The target is endoribonuclease YbeY from a Candidatus Fermentithermobacillaceae bacterium.

Target sequence: MSDLAVELVCMCLEREGRGDRRWEVSVLFTSDAFIAELNREYRGIDGPTDVLSFALSEGEDSGFNEIEGMPDVLGDIVISLDTARAQARSAGKTLEEEIGLLLTHGTLHLLGYDHDTPPKEAAMWGRQDEILSAHFSGKRT

Starting minibinder: PNVLAFLRVPLPDDPEIWREVKEAAREFGREFYEENGDLSLDDDDQEAFLRQLIDRGLMREDADPDDPDDRNFVGIYVFP

Co-folded model of the target and the binder:
Amino acid sequence: MSDLAVELVCMCLEREGRGDRRWEVSVLFTSDAFIAELNREYRGIDGPTDVLSFALSEGEDSGFNEIEGMPDVLGDIVISLDTARAQARSAGKTLEEEIGLLLTHGTLHLLGYDHDTPPKEAAMWGRQDEILSAHFSGKRT
Amino acid sequence: PNVLAFLRVPLPDDPEIWREVKEAAREFGREFYEENGDLSLDDDDQEAFLRQLIDRGLMREDADPDDPDDRNFVGIYVFP
Repeated sequence: MSDLAVELVCMCLEREGRGDRRWEVSVLFTSDAFIAELNREYRGIDGPTDVLSFALSEGEDSGFNEIEGMPDVLGDIVISLDTARAQARSAGKTLEEEIGLLLTHGTLHLLGYDHDTPPKEAAMWGRQDEILSAHFSGKRT
Repeated sequence: PNVLAFLRVPLPDDPEIWREVKEAAREFGREFYEENGDLSLDDDDQEAFLRQLIDRGLMREDADPDDPDDRNFVGIYVFP
């Protein structure tokens, strides 16, 4: 899981023109119970979800702007392995493929993508497909 | 690459611990950078960070890396 996270987050940053600075990203692989607590606290929604993203750059610049050369915090990606396993099984995908989708989706959200309109949704999903295809093309036979 | 590695830090089921671990990783990275001028951590550096978390009670002691249901692992990555 760690190699997958590093590769996909790095690809997202490079392809989105953000490779000119150092970024800190945290990735939490957790349970439905844990992510449901976060979903309720931060989104006001009861129940689990597959992925949550918490962008830190918009609301807090403390700590990392004080030391030149240290990375800025981009944010956090939180993934429920319970939901990911169920979704992979239902879609006939490997867990790695499903986690890769969720990582890419979460990272693009941290970079400012959203899907609140049909054109933005299409743009985000198109970018996800490009990144996932590039990553997994060497792993499919 | 300057990666503050994926350490597979097993967390208790407590979002406040998650926040504390993230803050501890930032402190560790800052201190490492001030000492070394980069963030190129080797295995011994990562083990030192894990020992710090253990000393502070921020890791689950009963984690089993072979358990397929063992969850609540956080990794913190710094990209060049």

Every verdict on binding here is computed from the interface of a predicted structure, and nothing is measured.

## Round 1: position 72

We begin with aspartate in place of the binder's Asn72, and predicted affinity decreases. Asn72, on the second strand, pairs its backbone with target Phe29 and hydrogen bonds to Thr30. Aspartate merely rests against Thr30. The two side chains have nearly the same shape, so the new charge or the missing amide donor may be responsible. We keep the starting design.

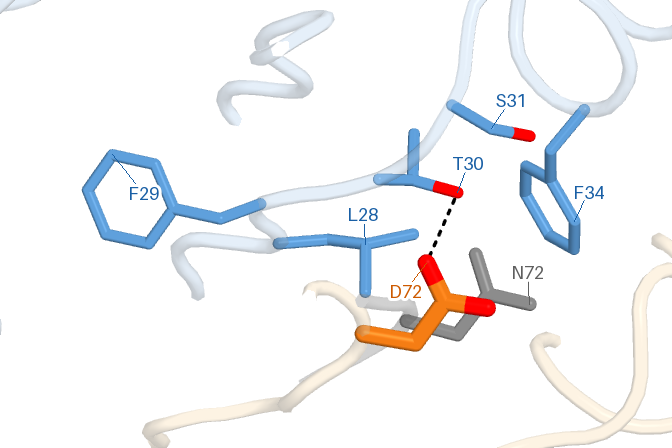
Aspartate (new, orange) in place of Asn72 (old, gray), with target Phe29, Thr30 and their neighbours in blue. Each close-up shows one of several predicted models, with close polar atoms joined by dashes; the text goes by what most predictions agree on, which may be fewer bonds.

## Round 2: positions 15, 76 and 78

Next the binder gets asparagine in place of Pro15, leucine in place of Ile76 and threonine in place of Val78. It underperforms badly in silico. Before the edits, Pro15 on the first helix lies against target Phe34 and Leu38, while strand residues Ile76 and Val78 meet target Glu24 and Pro71. Afterwards, the binder cannot be placed reliably. Making nonpolar contacts polar is a plausible cause, but we cannot single out an edit.

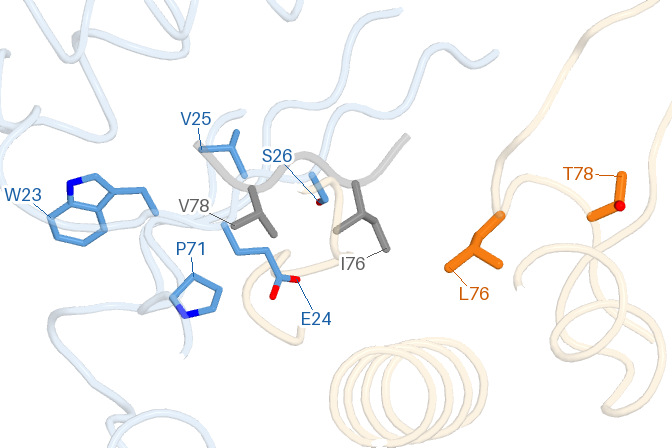
Leucine in place of Ile76 and threonine in place of Val78, laid onto the earlier pose near target Glu24 and Pro71.

## Round 3: position 12

With glutamate in place of the binder's Pro12, predicted affinity is essentially unchanged. Either residue only grazes target Phe34 from this loop, so there is probably little to gain or lose. Proline stays.

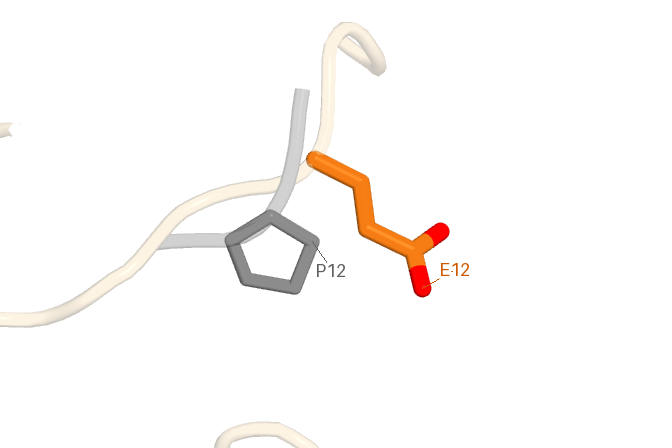
Glutamate in place of Pro12, with no target residue near enough to draw.

## Round 4: position 30

Lysine in place of the binder's Arg30 gives a comparable predicted binder. The contact from this helix position moves from target Ile67 to Met70 in the same loop. Both side chains have long hydrocarbon stems, which may serve equally well against these nonpolar residues. We keep arginine.

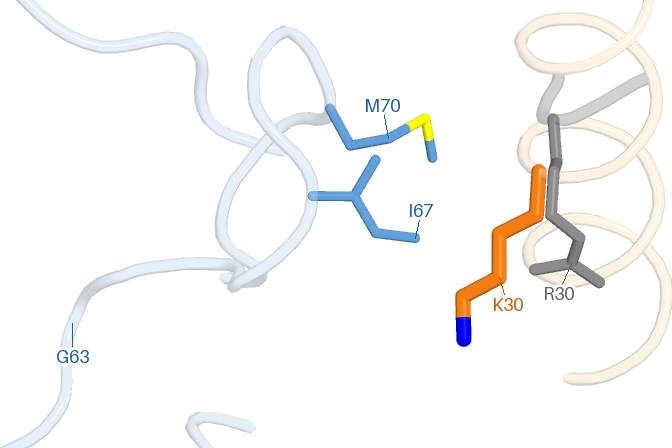
Lysine in place of Arg30, beside target Ile67 and Met70.

## Round 5: position 33

One helical turn further along the binder, we try asparagine in place of Tyr33. Predicted affinity decreases sharply. Tyrosine lies across target Ile67, Gly69 and Met70, whereas the variant has no dependable modelled position. A short polar side chain presumably cannot cover that loop as a broad ring does.

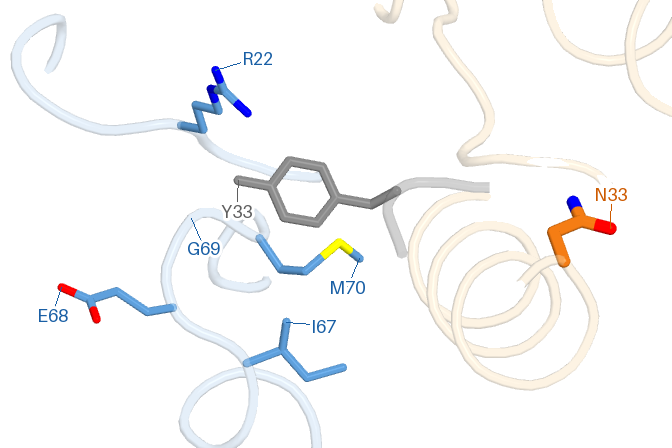
Asparagine in place of Tyr33, overlaid on the earlier pose beside target Ile67, Gly69 and Met70.

## Round 6: positions 11 and 18

Now the binder carries arginine in place of Leu11 and leucine in place of Trp18, and it is a far poorer predicted binder. Loop residue Leu11 only brushes target Leu28, but Trp18 reaches from the helix into a largely hydrophobic patch of target Leu28, Phe34, Leu38, Phe54, Asp76 and Val78. The variant yields no trustworthy arrangement. Losing the large ring is the natural suspect, although the added charge may contribute.

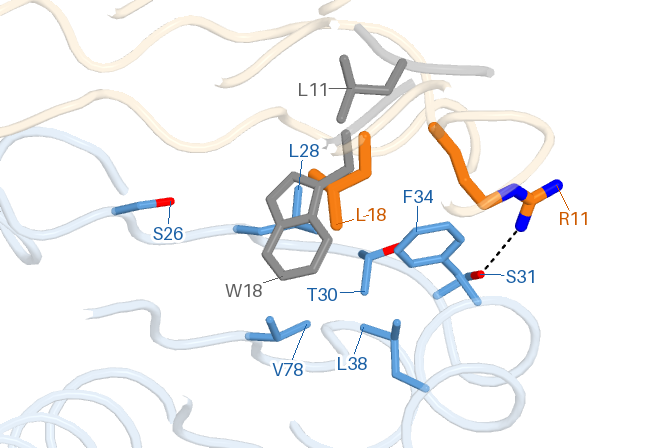
Leucine in place of Trp18 and arginine in place of Leu11, with target Leu28, Phe34, Leu38 and Val78.

## Round 7: position 74

With isoleucine in place of the binder's Val74, the design outperforms the running best in silico. This strand residue moves its packing from target Leu28 to Ser26. Isoleucine keeps the branched shape that suits a strand and adds a carbon, perhaps fitting more snugly, though the exchange of contacts alone does not explain the gain. We carry Ile74 forward.

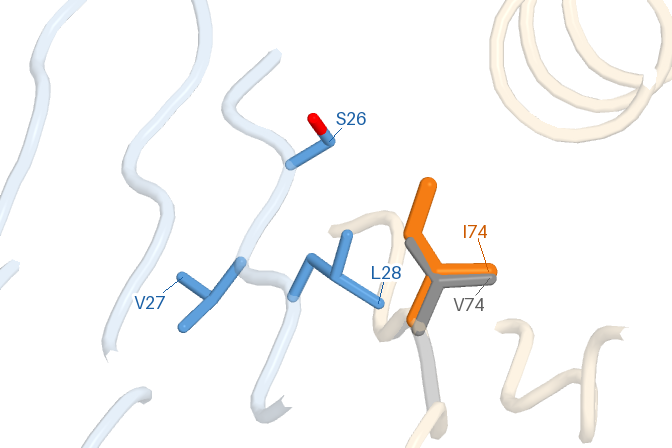
Isoleucine in place of Val74, against target Ser26, Val27 and Leu28.

## Round 8: positions 18, 68 and 77

Here the binder takes tyrosine in place of Trp18, aspartate in place of Pro68 and arginine in place of Tyr77. Predicted affinity decreases. Tyr18 stays in the hydrophobic patch, picking up target Phe34 but losing Phe54 and Asp76. Loop position 68 gives up a backbone hydrogen bond to target Arg85.

Arg77 forms a salt bridge with target Glu24, but abandons tyrosine's packing against target Ala5, Val6 and Val27 and its backbone pairing with Val25. The new contacts apparently fail to repay the combined losses, and none of these edits is kept.

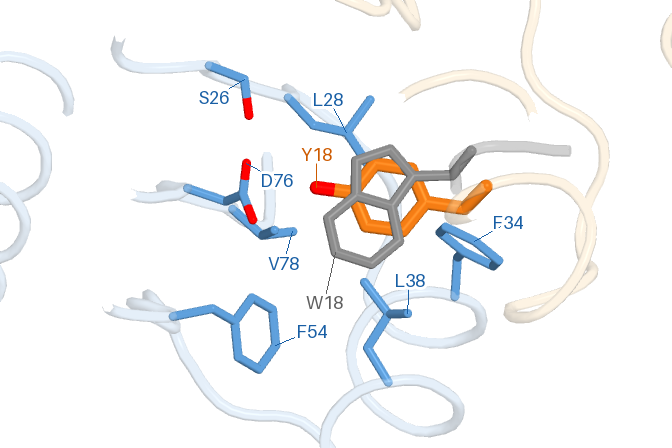
Tyrosine in place of Trp18, among target Leu28, Phe34, Leu38, Phe54 and Val78.

## Round 9: position 77

Phenylalanine in place of the binder's Tyr77 makes a poorer predicted binder. Only a hydroxyl is removed, and the residue still meets target Ala5, Val6 and Val27 and pairs with Val25, so local contacts offer no explanation. The cost may lie elsewhere: although binder Phe73 gains target Phe29, binder Val3 leaves target Val6, and binder Arg71 leaves target Thr30 and Ser31.

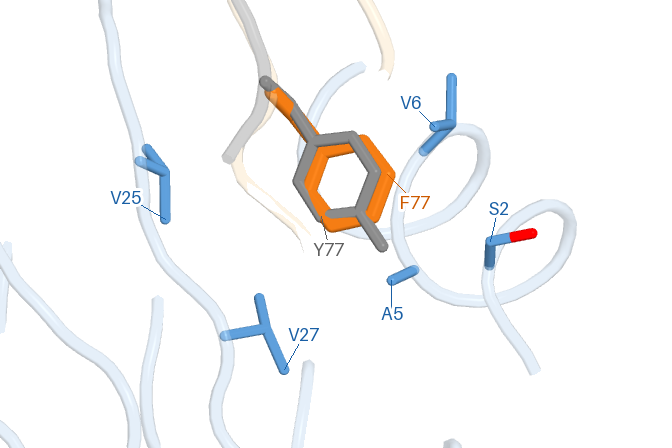
Phenylalanine in place of Tyr77, near target Ala5, Val6, Val25 and Val27.

## Round 10: positions 14, 26 and 69

We put phenylalanine in place of Asp14, histidine in place of Arg26 and glutamine in place of Asp69, and the binder underperforms by a wide margin in silico. Phe14 gains packing against target Phe34. On the helix, however, His26 trades a salt bridge with target Glu24 for a hydrogen bond and packing, and no longer reaches Val73. Loop residue Gln69 loses the bridge to target Arg85, and binder Arg71 loses its own to target Asp82. Together, the lost charge pairs probably outweigh the added packing.

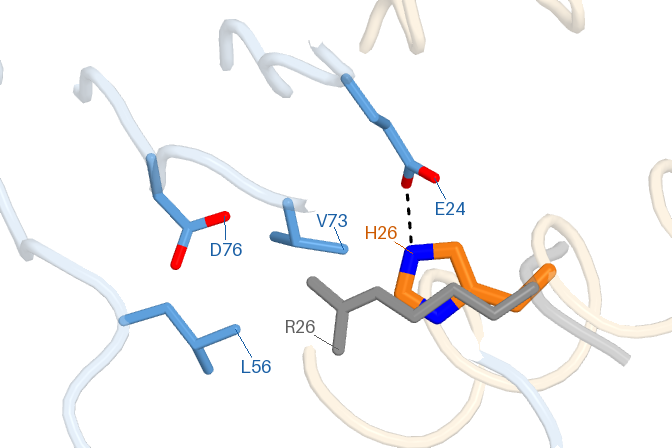
Histidine in place of Arg26, with target Glu24, Val73 and Asp76.

## Round 11: positions 14 and 75

The binder now receives serine in place of Asp14 and threonine in place of Gly75. Predicted affinity increases, and both edits join the running best. Loop position 14 still only skims target Phe34. Position 75 exchanges backbone pairing with target Val27 for packing against Glu24, and the binder shifts. Its Leu11 gains target Thr30 and Phe34, while its Leu39 loses target Met70 and its Arg71 loses target Ser31 and Asp82.

Threonine favors strands far more than glycine does, which may explain the gain, though the edits are not tested apart. Notice that much of the strand has new partners from here on: binder Tyr77 faces target Glu24, and binder Val78 pairs with target Trp23.

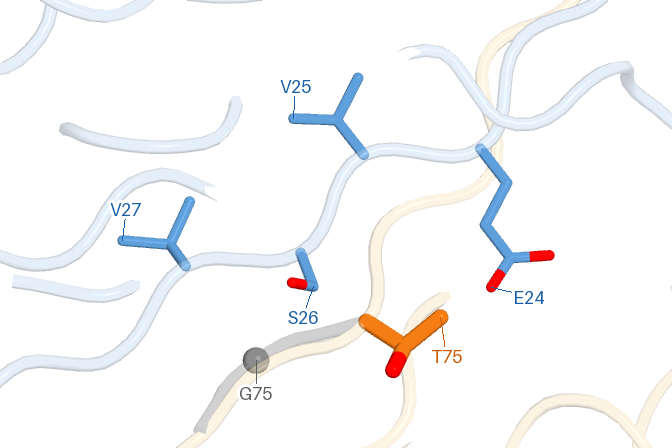
Threonine in place of Gly75, alongside target Glu24 through Val27.

## Round 12: positions 26, 72 and 73

Isoleucine in place of Arg26, leucine in place of Asn72 and valine in place of Phe73 produce a much poorer predicted binder. In the running best, Arg26 lies against target Glu24 and Val73, Asn72 pairs with target Phe29, and Phe73 covers target Ser26 and Leu28. Their replacements make only glancing contact. The binder also moves, and its Arg30 and Tyr33 lose contacts with the target loop, suggesting that both helix and strand are loosened.

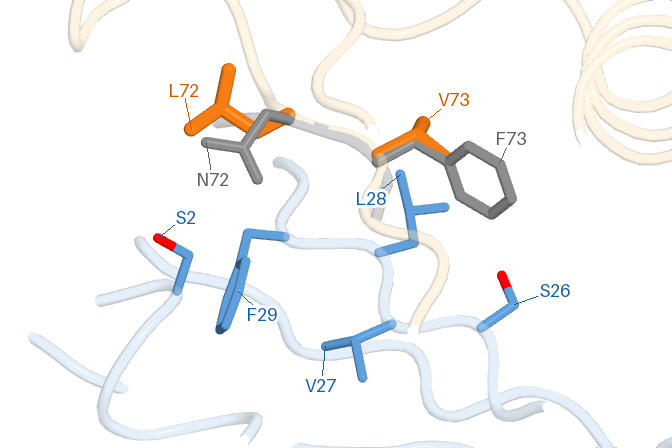
Leucine in place of Asn72 and valine in place of Phe73, by target Ser26 through Phe29.

## Round 13: positions 30 and 71

With glutamate in place of Arg30 and proline in place of Arg71, the binder performs about as well in silico. Glu30 keeps target Ile67 and adds Met70, while Pro71 keeps the loop's contact with target Thr30. Other contacts come and go. Since arginine, lysine and glutamate all serve at position 30, packing seems to matter more there than charge. Neither edit is kept.

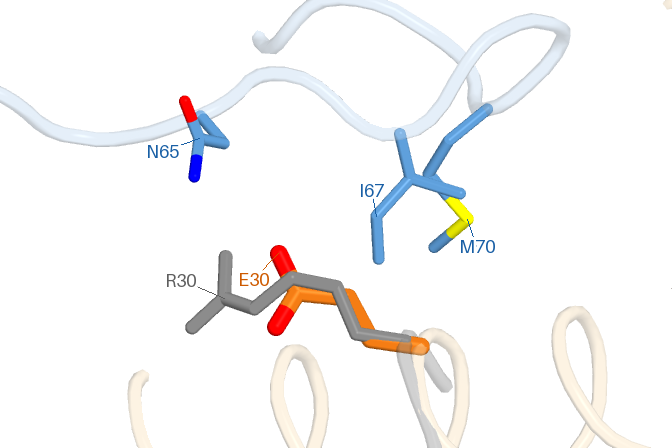
Glutamate in place of Arg30, near target Asn65, Ile67 and Met70.

## Round 14: position 73

Leucine in place of the binder's Phe73 leaves predicted affinity about level. It loses target Ser26 but holds Leu28, suggesting that a sizeable nonpolar side chain can do this strand position's job without a ring. Phenylalanine remains.

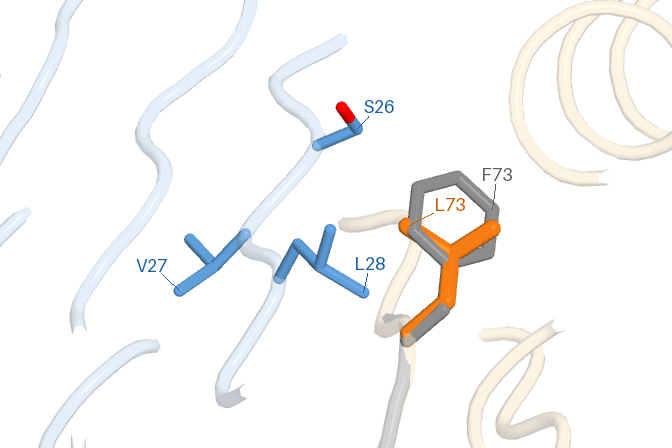
Leucine in place of Phe73, facing target Ser26, Val27 and Leu28.

## Round 15: positions 4, 77 and 78

We try alanine in place of Leu4, phenylalanine in place of Tyr77 and isoleucine in place of Val78. This is a better predicted binder, and all three edits carry forward. Ile78 retains packing against target Cys10 and Leu13 and backbone pairing with Trp23, and now packs against Trp23 too. Phe77 stays on target Glu24. On the first strand, Ala4 lightly touches target Val6 and Cys10, where leucine has no consistent contact.

Elsewhere, binder Asn2 gains a hydrogen bond to the backbone of target Gly19. Fuller packing at position 78 is an appealing explanation, but nothing isolates it. Recall that Phe77 underperforms alone in round 9, when it faces a different surface; here it could be helpful or merely tolerated.

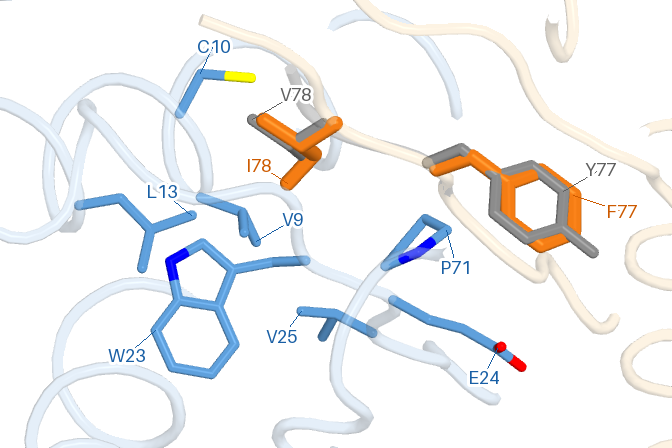
Isoleucine in place of Val78 and phenylalanine in place of Tyr77, with target Cys10, Leu13, Trp23 and Glu24.

## Round 16: position 2

Leucine in place of the binder's Asn2 roughly matches the running best in silico. This loop residue keeps target Cys10, adds packing against Leu13, Glu14 and Gly19, and swaps its hydrogen bond to Gly19 for a backbone one to Glu14. The broader contact brings no evident predicted benefit, so asparagine stays.

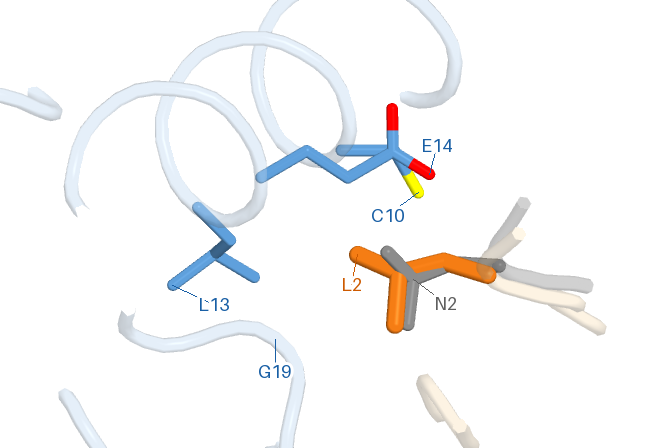
Leucine in place of Asn2, beside target Cys10, Leu13, Glu14 and Gly19.

## Round 17: positions 13 and 73

The binder takes tryptophan in place of Asp13 and proline in place of Phe73, and predicted affinity decreases steeply. Loop position 13 hardly reaches target Phe34 either way. Pro73 keeps target Leu28 but loses Ser26 and Val27, and binder Leu11 comes away from target Leu28 and Phe34. Proline lacks a backbone NH and tends to distort strands, making it the likelier cause, though tryptophan may share the blame.

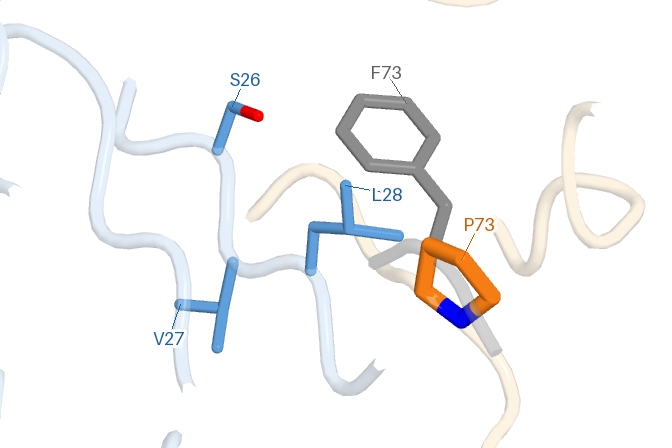
Proline in place of Phe73, next to target Ser26, Val27 and Leu28.

## What this target wants

The overall best comes from round 15 and is a far better predicted binder than the start. Its edited residues are Ala4, Ser14, Ile74, Thr75, Phe77 and Ile78.

Final sequence: PNVAAFLRVPLPDSPEIWREVKEAAREFGREFYEENGDLSLDDDDQEAFLRQLIDRGLMREDADPDDPDDRNFITIFIFP

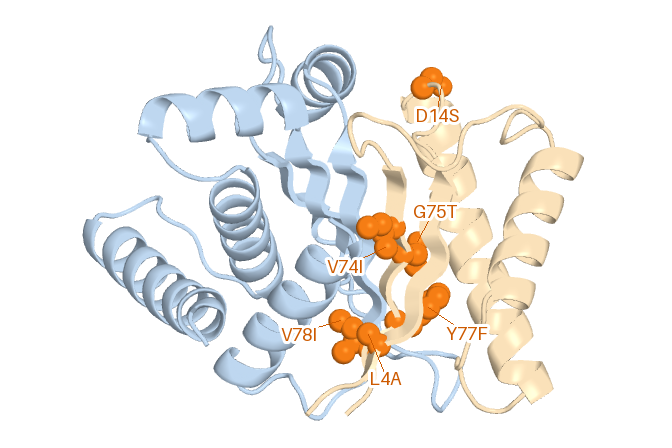
The whole final complex, with the target pale blue, the binder pale orange and side chains that differ from the start as orange spheres.

The predictions favor a binder strand running along the target's own, with binder Asn72, Ile74, Ile76 and Ile78 pairing their backbones with target Phe29, Val27, Val25 and Trp23, respectively. They favor branched, strand-forming side chains at positions 74, 75 and 78, asparagine over aspartate at 72, and phenylalanine or leucine at 73.

On the binder's helix, they favor large aromatics: Trp18 in the hydrophobic patch around target Leu38 and Phe54, and Tyr33 over target Gly69 and Met70. Between these, the positively charged Arg19, Lys22 and Arg26 meet target Glu41, Asp76 and Glu24, although positions 19 and 22 are never varied. Position 30 accepts a long side chain of either charge.

The predictions argue against a small polar residue at binder position 33. With less certainty, because those edits come in groups, they also argue against shrinking Trp18, shortening Arg26, or putting proline in the pairing strand. Finally, what they favor at any strand position should be judged against the target residues it currently faces, since a shift in pose can change those partners.